# Mutating a minibinder against a TusA family sulfurtransferase

The binder covered a surface formed by a loop and neighbouring helices on a TusA family sulfurtransferase from Aeromonadales. Leucines, a methionine, a proline and a tyrosine made this patch largely hydrophobic, with lysines and other polar residues alongside.

Target sequence: METLDARGWRCPMPLLKVKLWLKSAAAGQQLRLTIDDAGSRQDIPNYLANTAQPFQVVEDHDTHLILVLAKSPKE

Starting minibinder, 92 residues: SNLAKRLAKRIFEVILEVLVFLSVSLVKRMGIKATPKVQEALFKKAKRWIEENRESIKKLFREAGVEDSEVQDRLVDAIAKELRKRIFKKFQ

Folding the sequences together gives this model.
């Protein structure tokens, strides 16, 4: 499973990386994403939900958020 | 190369799409009408984001194969130039 540690990145950079990954990923591929930026912690789950990309919160800590997101299996 | 040009175009478009997405989200959260004055403020805020992240954006282009720093700077400037048009079109 591909991983991206985006701690220390400020909005909008983590969301940009997520969207770029989604453009290149094959259906069913997963990304484990770590973020600590408050804006990104709000915006990325909202974006994924609005675009119907599956994701799961693995850790929701005071200092960081870990998500596992998947490219929708429907091409 | 043709691959670098395709990847750079993708980065260019994704940055614009994200900044427009965030601008729409802000208007919705504030519950305000997107008058031309609001549209200009959204553009200025998004342009500030571009400048604050210039080096990170240039790194994206470099990773895509755009290795010339001056070309990278021109691409960032082009994003800012196109952004105003995209924001105003979104809210017309």
């Amino acid at each position: 499973m591909e991983t991206l540690d985006a701690r220390g990145w400020r909005c909008p950079m983590p969301l940009l990386k997520v969207k770029l990954w989604l453009k290149s990923a094959a259906a069913g591929q997963q990304l484990r994403l770590t973020i600590d930026d408050a804006g990104s912690r709000q915006d990325i789950p909202n974006y994924l939900a609005n675009t119907a990309q599956p994701f799961q919160v693995v850790e929701d800590h005071d200092t960081h958020l870990i998500l596992v997101l998947a490219k929708s299996p429907k091409e | 190369s043709n691959l670098a040009k395709r990847l750079a175009k993708r980065i260019f478009e994704v940055i614009l799409e994200v900044l427009v997405f965030l601008s729409v989200s802000l208007v919705k959260r504030m519950g305000i009408k997107a008058t031309p004055k609001v549209q200009e403020a959204l553009f200025k805020k998004a342009k500030r984001w571009i400048e604050e992240n210039r080096e990170s954006i240039k790194k994206l282009f470099r990773e895509a194969g755009v290795e010339d720093s001056e070309v990278q700077d021109r691409l960032v400037d082009a994003i800012a130039k196109e952004l105003r048009k995209r924001i105003f079109k979104k809210f017309q």

All structures and binding outcomes here were computed, and none was measured. Each step mutated the best design so far, called the reference.

Initially, V14, I15, V18, F21 and L22 on binder helix 1 lay across target L15, L16, L20 and Y47, and binder E17 formed a salt bridge with target K19. Binder helix 2 covered target M13, K17 and L20.

## Step 1: R10M/L19Y/L22A/E52K

With R10M/L19Y/L22A/E52K, the binder was predicted to perform like the reference, which stayed. Binder M10 kept the arginine's contact with target K23, and K52 had no lasting partner. Shortening binder L22 gave up target L15 and D43, while A22 and Y19 both met target P12, possibly compensating.

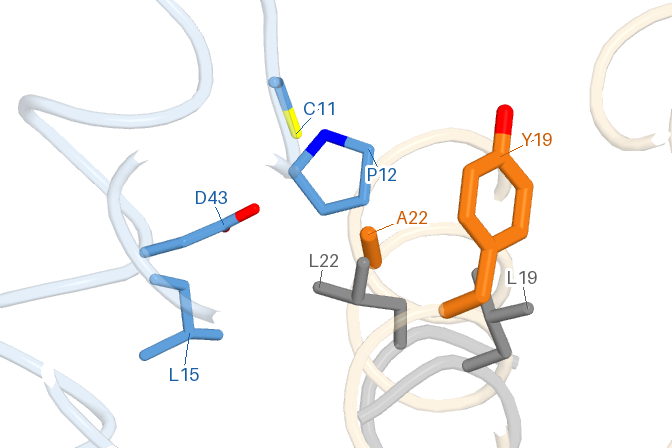
L22A and L19Y near target C11, P12, L15 and D43, with old side chains gray, new ones orange and target residues blue. The close-ups each come from a single predicted structure, whose polar contacts are dashed; a bond that most other predictions lack is treated as absent in the text.

## Step 2: R10K/V18L/L22F/R29I

The computed binding outcome for R10K/V18L/L22F/R29I was a large loss against the reference. Binder V18 had sat among target L15, L16 and K19, with binder L22 beside it. Larger side chains may have crowded this area, but the variant could not be placed reliably.

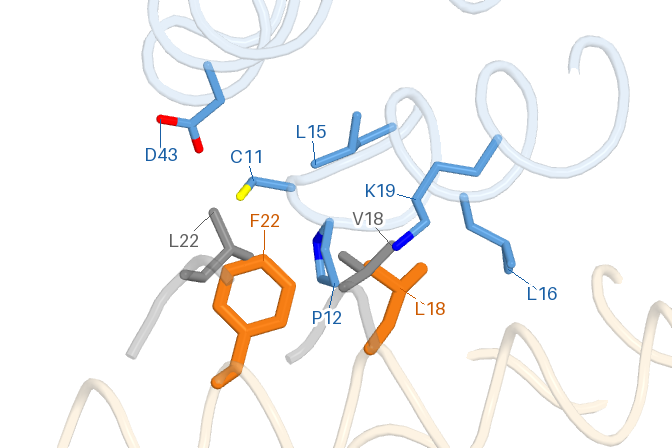
V18L and L22F with target P12, L15, L16, K19 and D43.

## Step 3: I15N/E17R/V18T/L22F

If tested, I15N/E17R/V18T/L22F would be expected to fall far behind the reference. Its placement was uncertain. The mutations made binder positions against target L16 polar and put a positive charge opposite target K19. Either change could have hurt, as could the recurring L22F.

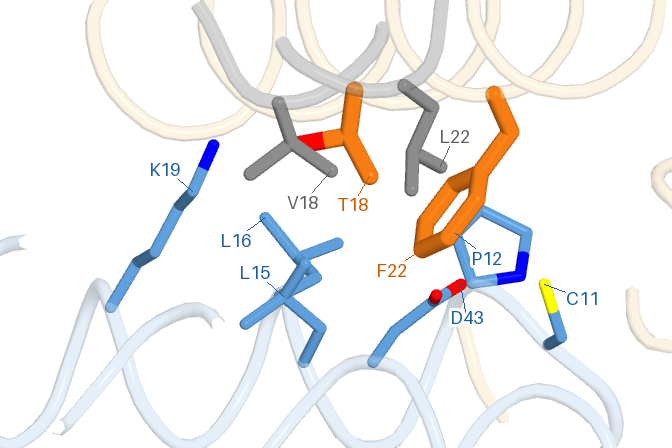
V18T and L22F with target P12, L15, L16, K19 and D43.

## Step 4: K44E

K44E had no appreciable effect on predicted binding and was not kept. Neither side chain at this helix 2 position held a target contact, which probably made the charge reversal harmless.

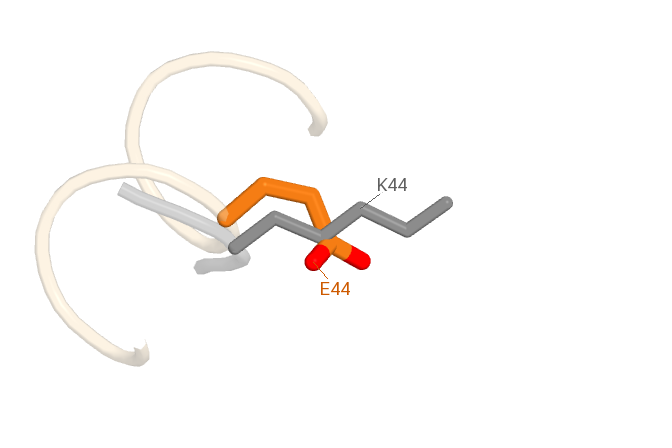
K44E, with no target residue near enough to draw.

## Step 5: V14L/L19Y/F21E/E52G

The V14L/L19Y/F21E/E52G binder was predicted to underperform the reference and gave no dependable structure of the complex. Binder F21 had rested on target L15 and Y47, a surface ill suited to a carboxylate. That was one plausible cause, alongside extra bulk at binder position 14 and a helix-loosening glycine.

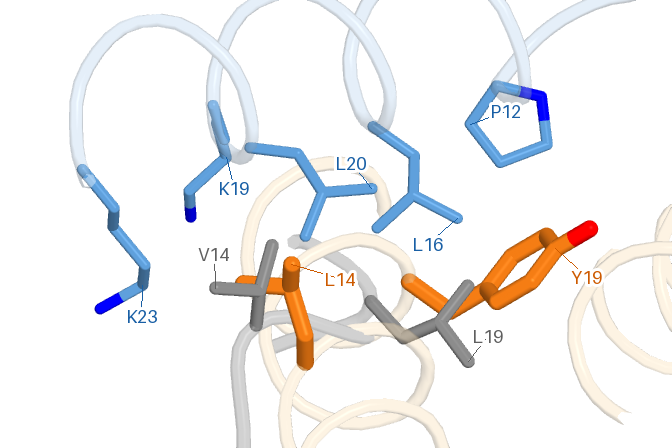
V14L and L19Y with target P12, L16, K19, L20 and K23.

## Step 6: R10M/I11L

For R10M/I11L, the modelled outcome was a gain, and this variant became the reference. Binder I11 had only grazed target L20, whereas L11 settled against it. Binder M10 kept contact with target K23 while removing a like charge. Better packing, less repulsion or both may have helped.

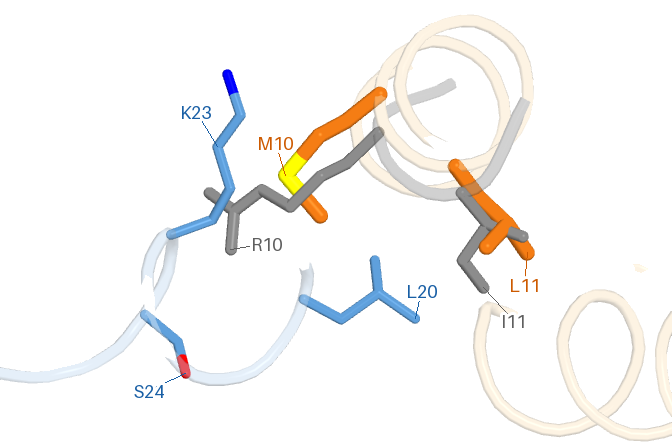
R10M and I11L with target L20, K23 and S24.

## Step 7: I15L

In a test, I15L would be expected to trail the reference. Both side chains touched target L16, but binder S56 lost target M13. Moving the side chain's branch outward may have disturbed the fit of the neighbouring helix.

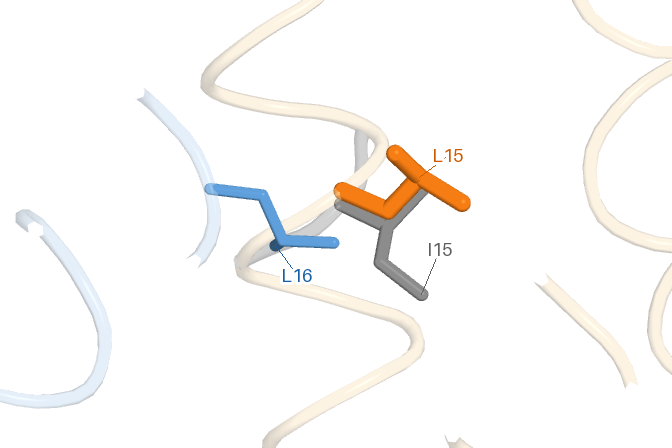
I15L beside target L16.

## Step 8: L22Q

L22Q improved predicted binding and was carried forward. The leucine had touched target P12, L15 and D43, while the glutamine lay against target C11 and P12. Binder S25 and R29 gained hydrogen bonds to target D43 and Q42, respectively, and binder F21 reached D43 too. These gains apparently outweighed lost packing of binder E17 on target K19 and binder S56 on target M13.

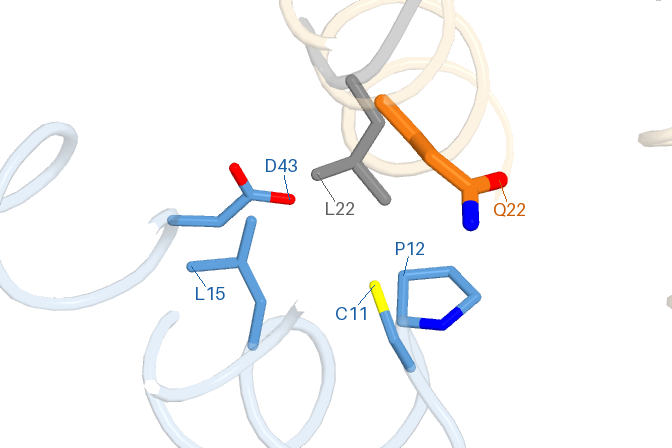
L22Q with target C11, P12, L15 and D43.

## Step 9: L19G/F21V/R29A/N53S

On assessment, L19G/F21V/R29A/N53S was predicted to perform far below the reference, with no trustworthy binding geometry. Every mutation shortened an interface side chain. Binder L19 had covered target P12, F21 had covered target L15, D43 and Y47, R29 had bonded to target Q42 and D43, and N53 had touched target M13. Their individual costs could not be separated.

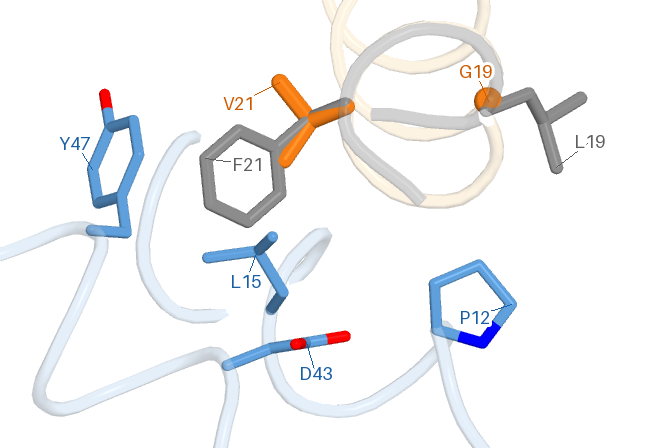
F21V and L19G laid onto the reference pose, with target P12, L15, D43 and Y47.

## Step 10: W49E

Relative to the reference, the computed outcome for W49E was a gain, and the mutation was kept. The helix 2 tryptophan had covered target P12 and M13, whereas glutamate touched target C11. Binder N53 gained a hydrogen bond to the C11 backbone, S56 regained target M13, and R29 leaned on target Q42. Removing the bulky ring may have let helix 2 fit the loop better, although binder V18 lost target P12 and binder S25 lost its hydrogen bond.

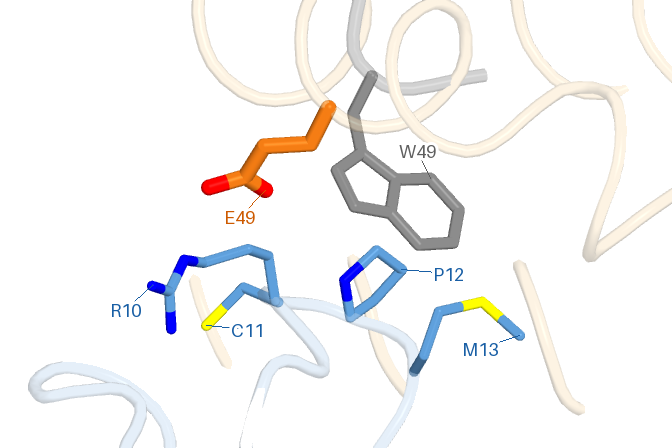
W49E with target R10, C11, P12 and M13.

## Step 11: L11I/V14A/I15T/Q22I

If tested, L11I/V14A/I15T/Q22I would be expected to come out ahead, so it became the reference. Binder I22 kept target C11 and P12 and added L15, a suitable hydrophobic partner. Binder I11 and T15 preserved their positions' contacts, while the smaller A14 retained only target K19 and L20. Binder I57 reached target M13, and F21 left target D43. No single mutation could be credited.

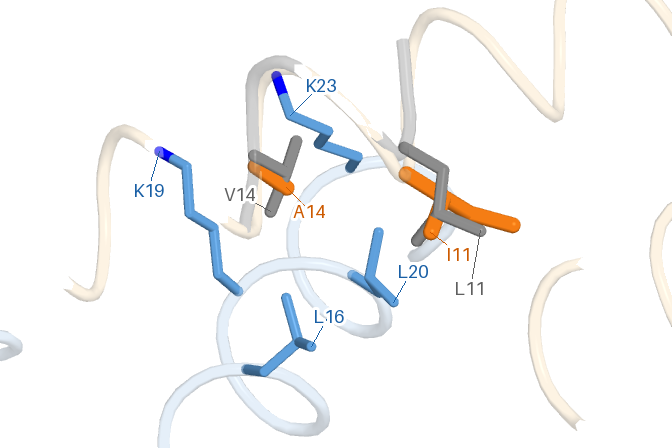
V14A and L11I with target L16, K19, L20 and K23.

## Step 12: F21H

F21H weakened predicted binding. Phenylalanine had spanned target L15, N46 and Y47, but histidine kept only Y47, and binder I22 lost target C11. The smaller, more polar ring seemed to fill this site less well.

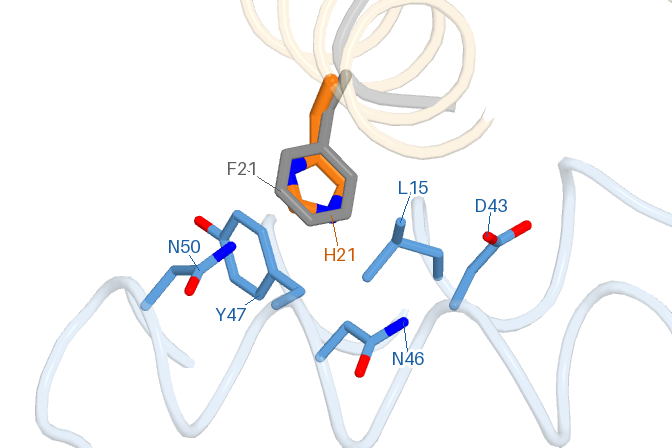
F21H with target L15, D43, N46, Y47 and N50.

## Step 13: L60E

The L60E binder was predicted to match the reference and was not adopted. The mutation exchanged packing against target L16 and L20 for a salt bridge with target K17. Binder A14 also lost target L20, and binder T15 and V18 lost target L16. The charge pair may have offset these losses.

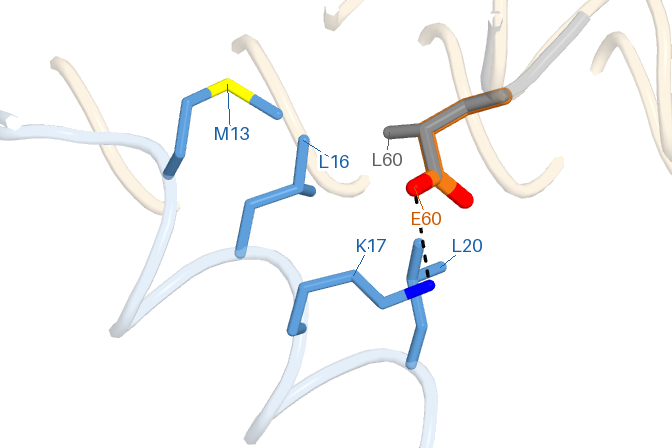
L60E with target M13, L16, K17 and L20.

## Step 14: I11L/V18A/F21H/N53F

The modelled outcome for I11L/V18A/F21H/N53F was a large loss against the reference, with no convincing placement. F21H had already been unfavourable alone. V18A probably removed packing against target L15, L16 and K19, and phenylalanine could not replace binder N53's side-chain hydrogen bond to target C11.

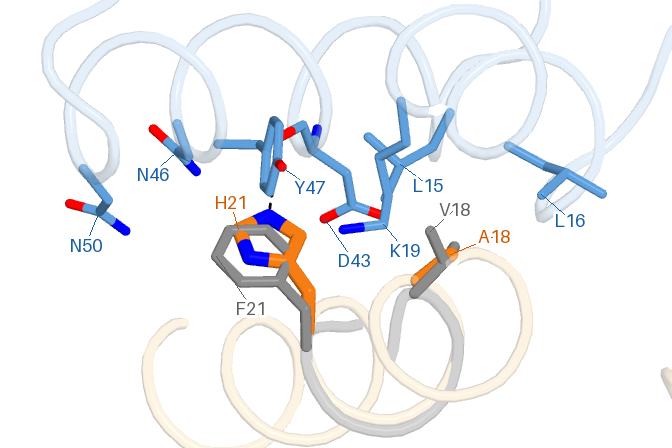
F21H and V18A with target L15, L16, K19, N46 and Y47.

## Step 15: E17D

A test of E17D would be expected to find it level with the reference, which was retained. Aspartate kept both the packing and the salt bridge with target K19, suggesting that the flexible lysine accommodated a shorter acid.

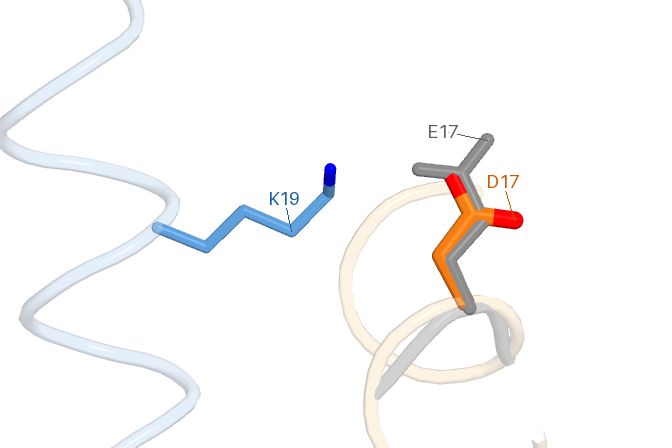
E17D beside target K19.

## Step 16: T15I

T15I left predicted binding essentially unchanged and was not kept. Both residues touched target L16, although binder I11 and A14 lost target L20. Threonine and isoleucine both branch next to the backbone, which might explain why they served where leucine had done worse.

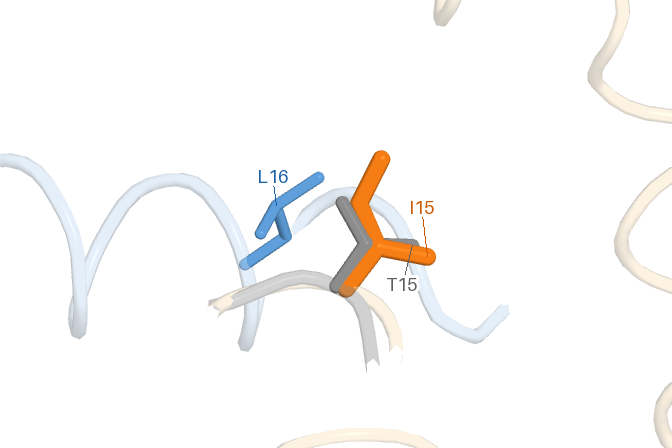
T15I beside target L16.

## Step 17: E17D/A78L

With E17D/A78L, the binder was predicted to perform like the reference, which stayed. Binder D17 again paired with target K19, and position 78 on binder helix 3 made no persistent target contact before or after.

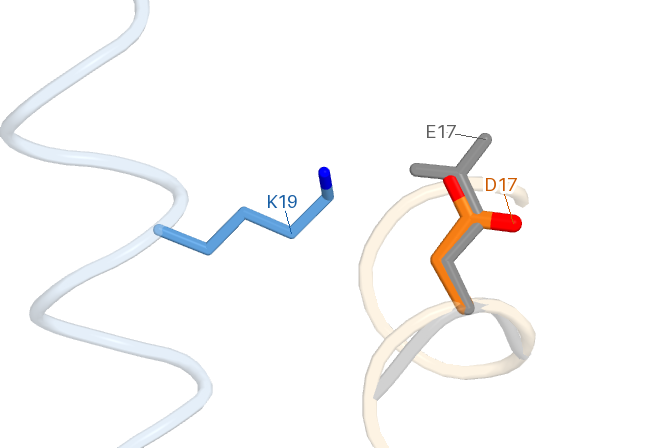
E17D, from the double mutant, beside target K19.

## The final design

The step 11 variant was the best overall, with predicted binding far better than the start and a confidently modelled interface. It carried R10M/V14A/I15T/L22I/W49E, position 11 having returned to isoleucine.

Final sequence: SNLAKRLAKMIFEATLEVLVFISVSLVKRMGIKATPKVQEALFKKAKREIEENRESIKKLFREAGVEDSEVQDRLVDAIAKELRKRIFKKFQ

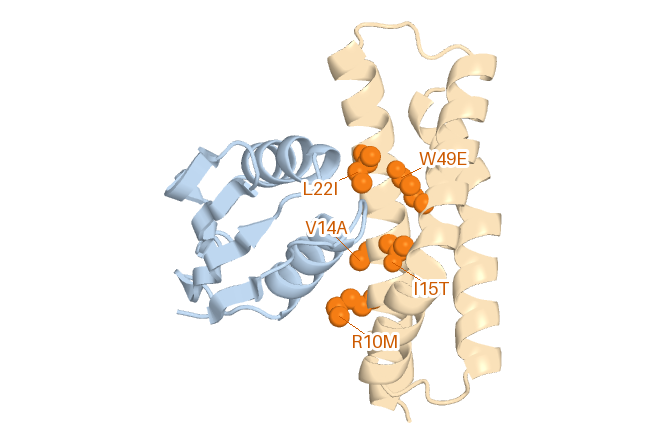
The final complex, with the target pale blue, the binder pale orange and side chains that differ from the start as orange spheres.

## What this target wants from a binder

The predictions favored a mostly hydrophobic helix 1 face. Binder V18, F21 and I22 surrounded target L15, binder L19 covered target P12, and binder M10, I11 and a small A14 met target L20. Binder position 21 preferred phenylalanine to histidine, and position 15 suited threonine or isoleucine. At position 22, glutamine and isoleucine both appeared in improved designs and both reached target C11, so fit may have mattered more than polarity.

On helix 2, the predictions favored glutamate over tryptophan at 49, with binder N53 bonding to the target C11 backbone and binder S56 and I57 covering target M13. The best design also paired binder R29 with target Q42 and D43. Either acid at binder position 17 served target K19, and position 60 accepted leucine or glutamate.

The clearest mutations to avoid were F21H and I15L. Combinations that replaced binder V18 or N53, or put phenylalanine at 22, were all predicted to bind far worse, though none of those changes was examined alone.